User: A cysteine sits in a loop at the edge of this site, next to a proline. The target is a sulfurtransferase TusA family protein from Alphaproteobacteria, possibly a single domain of it.

Target sequence: MDLRGLKCPLPALRTRKALAHRTPGATLIVLADDPLARLDIAHLCREGGHALDAVEPLDAGGWRFRIRTRGG

Starting minibinder: SNYYAAFLKKHGRSEKSLDELFYLIVMDTIYEFVKDIHLKDIKLSEKEIKKLSKKIMKRIRKEAKKWGLEKFFLKKEKYIRKVVLEVLRDQ

Folding the sequences together gives this model.
């Protein structure tokens, strides 16, 4: 899901919504470029018990997050 | 549990760190109200949205005040209200 251009805390809130609809073990890809998105997404993954498998910088700015749902 | 306290211990109390902590509080507080709505795909009327948005704004202020960040809420209140309404209307 592409959340670039959204300002904190919207990228994290949208990501939490998408994770609520995922089956356990599913992968969610998130693109975000708000400076606080890396902090917010890492926090929501920790609180929700989701694995943050990768955070990769994008050429045009921002990051690609690979999230694996833990179910539950 | 004590994530916010650990955050402050690790990152300190600079203006940047307090701003980051404030937005974590905002994100977590909004999520506490909307998680069941999103999970169950509940649709809210405009009357319900306005009532719930006031409740969320009061709780955000209360939580920010607990951590000494009420001035951040007061400074950003208009933007935070816009975010809350946007999240509630995105049903």
């Amino acid at each position: 899901m592409d959340l670039r251009g959204l300002k904190c805390p919207l990228p994290a809130l949208r990501t939490r919504k998408a994770l609520a609809h995922r089956t356990p073990g599913a992968t969610l890809i998130v693109l975000a470029d708000d400076p606080l998105a890396r902090l917010d997404i890492a926090h929501l993954c920790r609180e929700g018990g989701h694995a943050l498998d990768a955070v990769e910088p994008l050429d045009a700015g921002g990051w690609r997050f690979r999230i694996r749902t833990r179910g539950g | 549990s004590n994530y916010y306290a650990a955050f402050l211990k690790k990152h300190g109390r600079s203006e940047k760190s307090l701003d980051e902590l404030f937005y974590l509080i905002v994100m977590d507080t909004i999520y506490e109200f909307v998680k069941d709505i999103h999970l169950k795909d509940i649709k809210l009327s405009e009357k319900e949205i306005k009532k719930l948005s006031k409740k969320i704004m009061k709780r955000i202020r209360k939580e920010a005040k607990k951590w000494g960040l009420e001035k951040f809420f007061l400074k950003k209140e208009k933007y935070i209200r816009k975010v809350v309404l946007e999240v509630l209307r995105d049903q």

What surrounds that cysteine?

Advisor: The target's Cys8 and Pro9 lead into a helix bearing Leu10, Leu13 and the basic Arg14, Arg16 and Lys17. Another helical stretch presents Leu36, Leu39, Asp40, His43 and Arg46. None of these binders has been made or assayed, so all structures and binding effects are computed predictions.

User: With the starting design as the baseline, what does Y3F+Y79F do?

Advisor: Predicted affinity is much lower. In the baseline, Tyr3 in helix 1 hydrogen-bonds to the target's Arg46, and Tyr79 in helix 4 to the backbone of its Lys7 and Cys8. The mutant lacks both hydroxyls and has no reliable docked position. Either loss could be responsible.

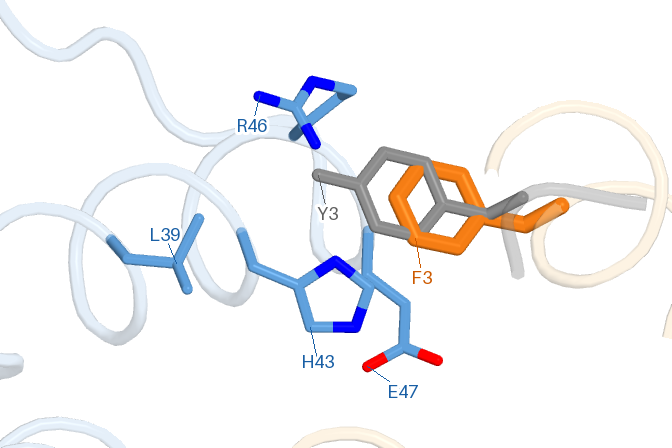
Y3F near the target's His43 and Arg46, with the old side chain gray, the new one orange and target residues blue. Dashes in these pictures mark polar contacts in a single prediction; a bond that most other predictions lack is treated as absent in the text.

User: What about V83I, in helix 4?

Advisor: Predicted affinity decreases. Val83 rests on the target's Pro9 and Leu10, while isoleucine keeps only Pro9. Elsewhere, some contacts form and others disappear, including that between the binder's Ile30 and the target's Leu13. The extra carbon may be hard to accommodate.

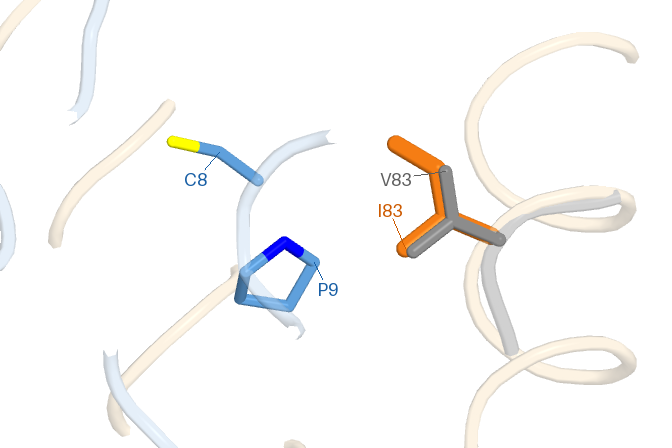
V83I beside the target's Cys8 and Pro9, with the old binder overlaid on the new pose.

User: And E86Q, in the same helix?

Advisor: This mutant has lower predicted affinity. Glu86 lies against the target's Leu10 and forms a salt bridge with its Arg14. Glutamine has a similar shape but no charge, and the binding pose becomes uncertain, which suggests that the charge matters.

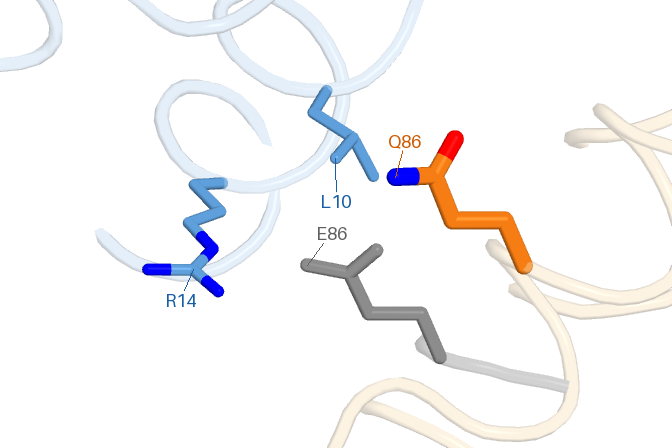
E86Q with the target's Leu10 and Arg14.

User: How does Y31R+L39R fare, in helix 2?

Advisor: Predicted affinity decreases sharply. The binder's Tyr31 and Leu39 originally touch the target's Arg16 and Ala20, respectively, and the mutant cannot be placed with confidence. Added positive charge near an already basic helix is a plausible cause, though the two mutations cannot be separated.

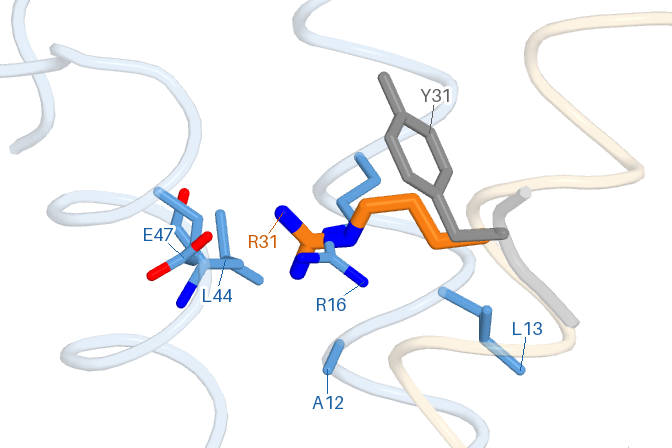
Y31R near the target's Leu13 and Arg16, with the mutant overlaid on the baseline pose.

User: What happens with E86H?

Advisor: The predicted affinity is lower, and the docking is unreliable. Histidine, like glutamine, cannot supply the negative charge that Glu86 offers the target's Arg14, which strengthens the case for an acid here.

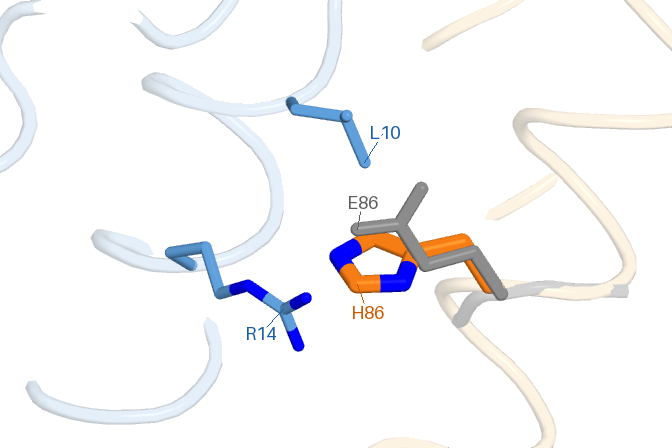
E86H by the target's Leu10 and Arg14, with the mutant superimposed on the baseline pose.

User: And E20N+Y31F, both in helix 2?

Advisor: Predicted affinity is essentially unchanged, so the baseline stays. Asn20 touches the target's Leu36 and Leu39 as Glu20 does, and Phe31 takes over the contact of Tyr31 with the target's Arg16. Both positions seem to supply mainly packing, with little need for the charge or the hydroxyl.

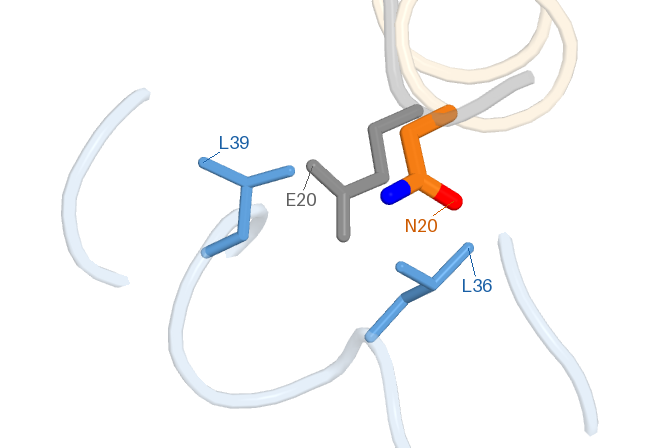
E20N against the target's Leu36 and Leu39.

User: What does Y79D+V83F do?

Advisor: Predicted affinity decreases. Asp79 gives up the tyrosine's backbone hydrogen bonds and makes no lasting contact. Phe83 spreads over the target's Lys7, Cys8 and Pro9 but leaves Leu10. The whole binder shifts, gaining contacts around that loop while its Tyr3 loses packing against the target's Arg46. Either mutation could drive the shift.

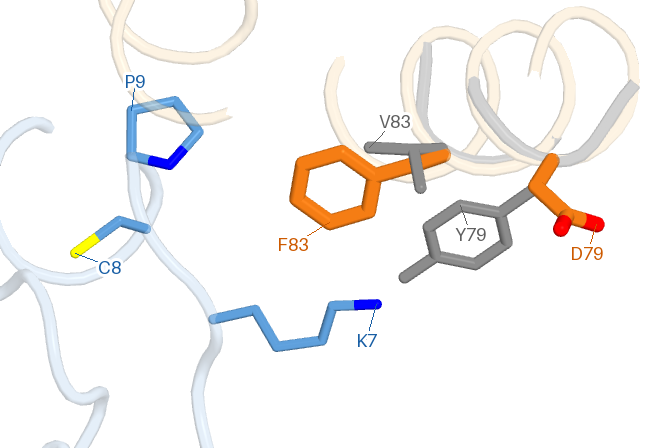
V83F and Y79D at the target's Lys7, Cys8 and Pro9, with the old binder overlaid on the new pose.

User: What about D41H, in the loop after helix 2?

Advisor: Predicted affinity increases, and this mutant becomes the baseline. Asp41 only grazes the target's His21, whereas histidine settles against it. A ring probably offers more surface for that contact than a short carboxylate side chain.

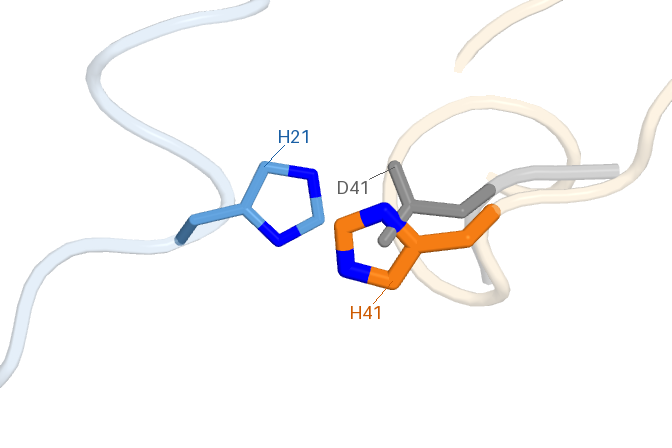
D41H next to the target's His21.

User: How does S17A+M27E compare with the new baseline?

Advisor: There is little change in predicted affinity, and neither mutation is kept. The binder's position 17 makes no stable contact either way. Met27, in helix 2, touches the target's Ala12, Leu13, Asp40 and His43. Glu27 keeps the first two and adds a salt bridge to Arg16, but sits near the negative Asp40. Attraction and repulsion may roughly cancel.

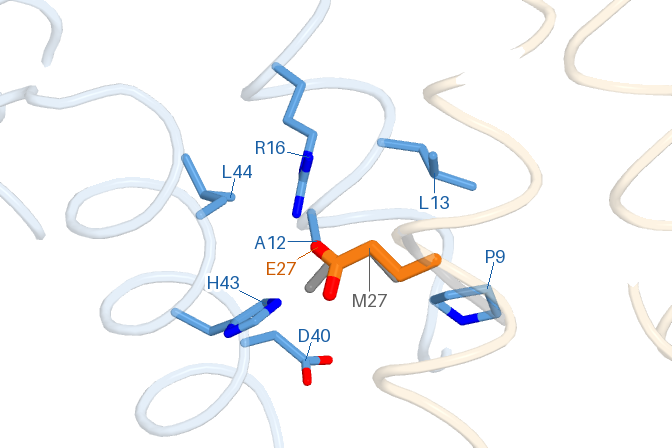
M27E among the target's Ala12, Leu13, Arg16, Asp40 and His43.

User: And Y3F+E20D?

Advisor: Predicted affinity is far lower. Phe3 still lies against the target's His43 and Arg46 but loses the hydrogen bond to Arg46. The shortened Asp20 reaches the target's Leu36 but no longer its Leu39. Both mutants containing Y3F fare badly, which points to the hydroxyl, although neither isolates it.

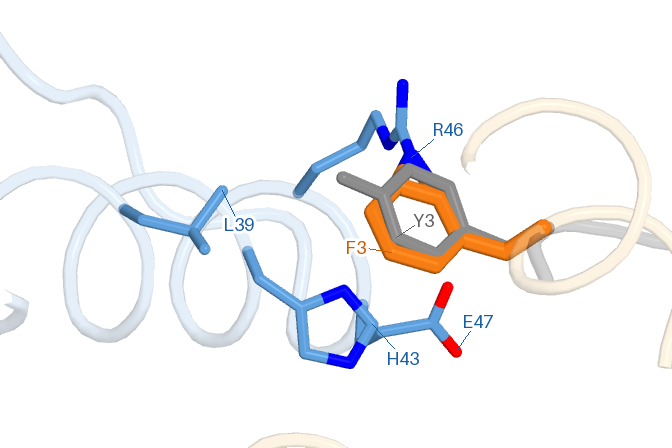
Y3F facing the target's Leu39, His43 and Arg46.

User: What is the effect of D28Y, in helix 2?

Advisor: It brings a large decrease in predicted affinity. Asp28 links two target helices through a salt bridge to Arg16 and a hydrogen bond to His43. With tyrosine, no dependable pose emerges. A bulky neutral ring is probably a poor substitute for a compact acid between those partners.

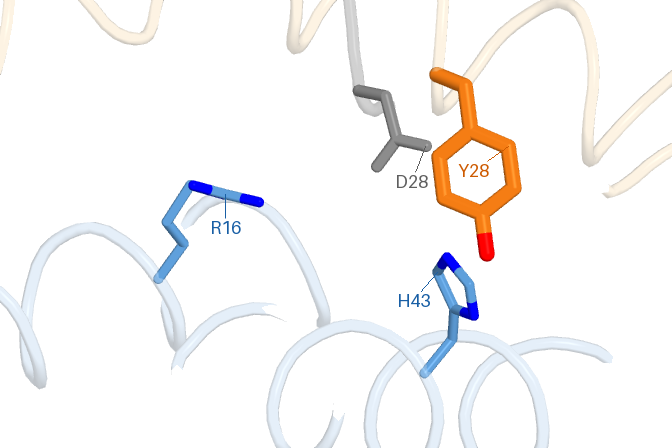
D28Y with the target's Arg16 and His43.

User: And L24Y, one turn earlier?

Advisor: Predicted affinity decreases steeply. Leu24 fits against the target's Leu39 and His43, while the tyrosine mutant has no convincing placement. The longer, more rigid side chain may crowd the space between the helices.

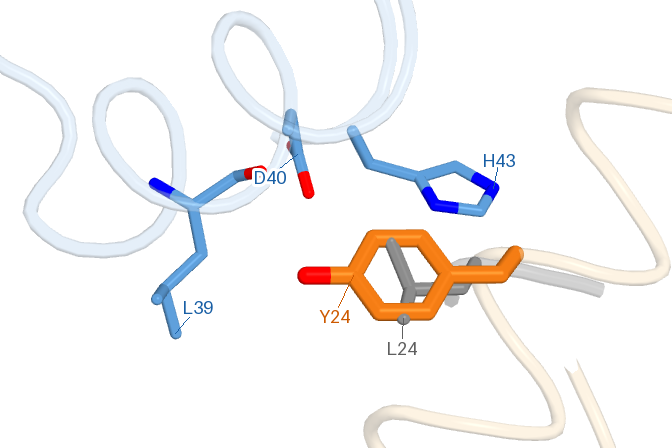
L24Y near the target's Leu39, Asp40 and His43.

User: What about E86R+D90N, near the binder's C-terminus?

Advisor: Predicted affinity is much lower. In the baseline, both acids pair with the target's Arg14, and Asp90 also makes a salt bridge and a backbone hydrogen bond with its Lys17. The mutant removes two negative charges, adds a positive one and has an uncertain pose. That fits the earlier results at position 86, but leaves the share of D90N unknown.

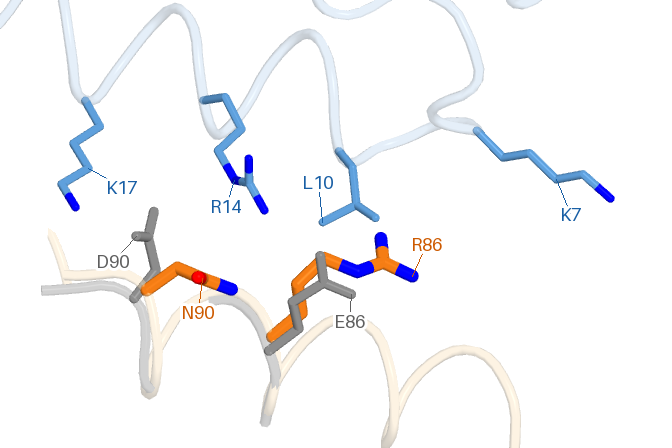
E86R and D90N by the target's Arg14 and Lys17, with the mutant overlaid on the baseline pose.

User: How does E20K+L39N do?

Advisor: Its predicted affinity is lower. Lys20 preserves the contacts of Glu20 with the target's Leu36 and Leu39, but the binder's Asn39 scarcely reaches the target's Ala20, which leucine covers. That lost nonpolar contact may contribute, as may the charge reversal.

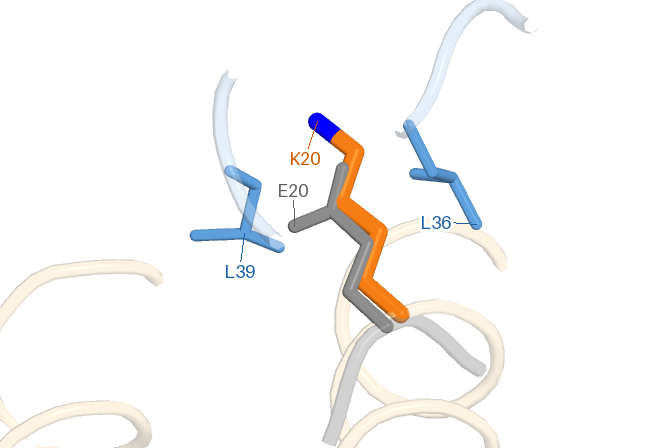
E20K beside the target's Leu36 and Leu39.

User: And Y79D by itself?

Advisor: Predicted affinity decreases greatly. In this baseline, Tyr79 hydrogen-bonds to the backbone of the target's Cys8. Aspartate is probably too short to replace it, and the pose becomes doubtful. Together with the mutant containing Y79F, this suggests a need for both reach and a hydroxyl.

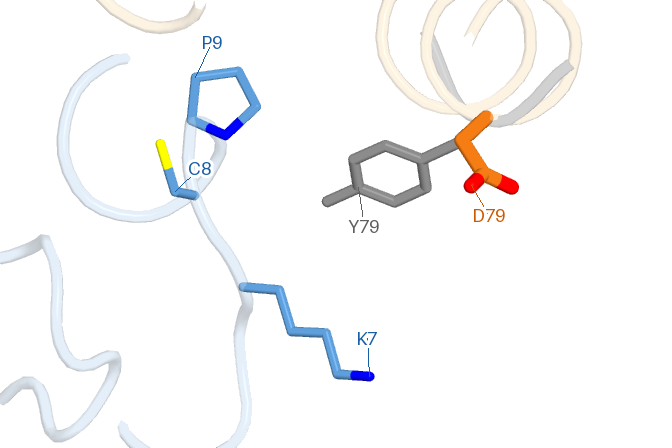
Y79D at the target's Lys7, Cys8 and Pro9, with the mutant superimposed on the baseline pose.

User: What does Y3D do?

Advisor: Predicted affinity is far lower. Asp3 makes a salt bridge to the target's Arg46 and a hydrogen bond to its His43, but loses the ring's packing on Arg46 and sits near the like-charged Glu47. The binder's His41 also leaves the target's His21. The new polar contacts apparently cannot offset these costs.

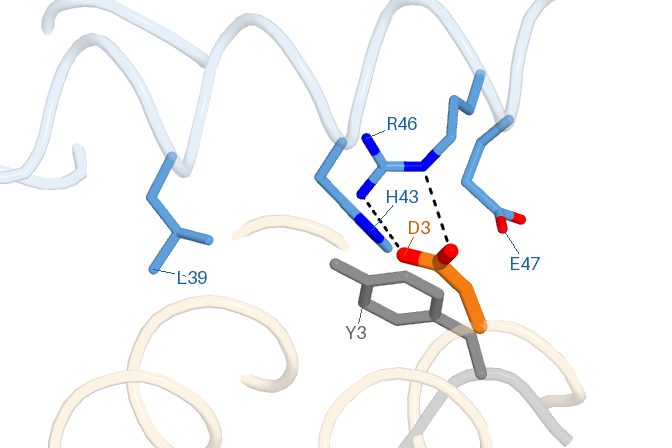
Y3D among the target's His43, Arg46 and Glu47.

User: What about H38W, late in helix 2?

Advisor: Predicted affinity increases substantially, making this the new baseline. His38 touches the target's Lys17 and has a backbone hydrogen bond with its His21. Tryptophan keeps both and extends over the target's Leu13 and Arg16. Its broad ring likely suits the leucine and the nonpolar stems of the two basic side chains.

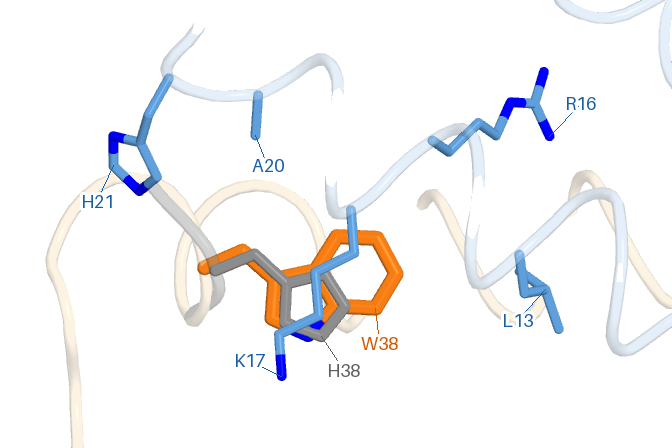
H38W with the target's Leu13, Arg16, Lys17 and His21.

User: And Y23F+M27Q, both in helix 2?

Advisor: Predicted affinity is higher, and both mutations are kept. Tyr23 touches the target's Cys8 and Leu36, whereas Phe23 touches Cys8 and Pro9. Gln27 gives up methionine's contacts with the target's Leu13, Asp40 and His43, keeps Ala12 and hydrogen-bonds to Arg16. The binder's Val87 now meets the target's Leu13. Unlike glutamate, glutamine engages Arg16 without bringing a negative charge near Asp40, which may help, but the gain belongs to the pair.

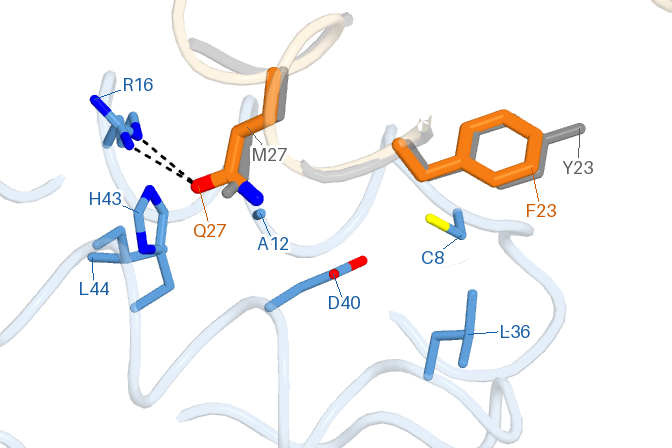
M27Q and Y23F near the target's Cys8, Ala12, Arg16 and Asp40.

User: Which design is best overall?

Advisor: The one carrying Y23F+M27Q+H38W+D41H. Its predicted affinity is much higher than that of the starting design, and its interface is modelled with confidence.

Final sequence: SNYYAAFLKKHGRSEKSLDELFFLIVQDTIYEFVKDIWLKHIKLSEKEIKKLSKKIMKRIRKEAKKWGLEKFFLKKEKYIRKVVLEVLRDQ

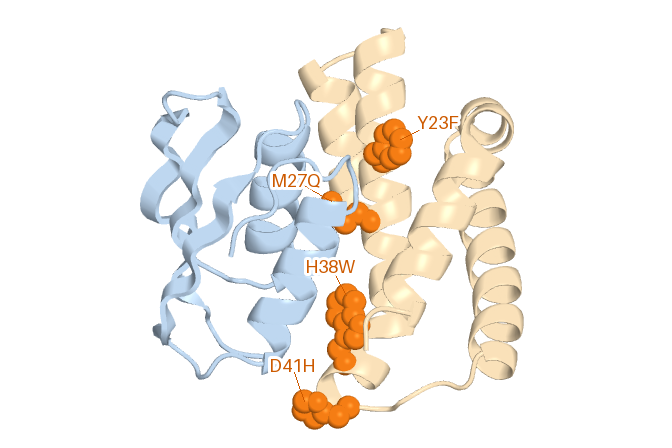
The whole final complex, with the target pale blue, the binder pale orange and side chains that differ from the start as orange spheres.

User: What does this target want from a binder?

Advisor: The predictions favor acids facing its basic helix: Asp28 between the target's Arg16 and His43, Glu86 at its Arg14 and, less certainly, Asp90 at its Arg14 and Lys17. They also favor tyrosines at binder positions 3 and 79, which hydrogen-bond to the target's Arg46 and cysteine loop.

Rings suit the helix running from the target's Leu13 to His21, with tryptophan at binder position 38 and histidine at 41. Phenylalanine at 23 and glutamine at 27 are favored together. The binder's Leu24 and Val83 appear to need modest hydrophobic side chains, while positions 20 and 31 accept asparagine and phenylalanine as a pair.

The predictions argue against extra bulk at 24, 28 and 83, replacing either anchoring tyrosine, and removing acids or adding positive charge opposite the basic helix. A new acid near the target's Asp40 or Glu47 also calls for caution, since even a fresh salt bridge there brings no predicted gain.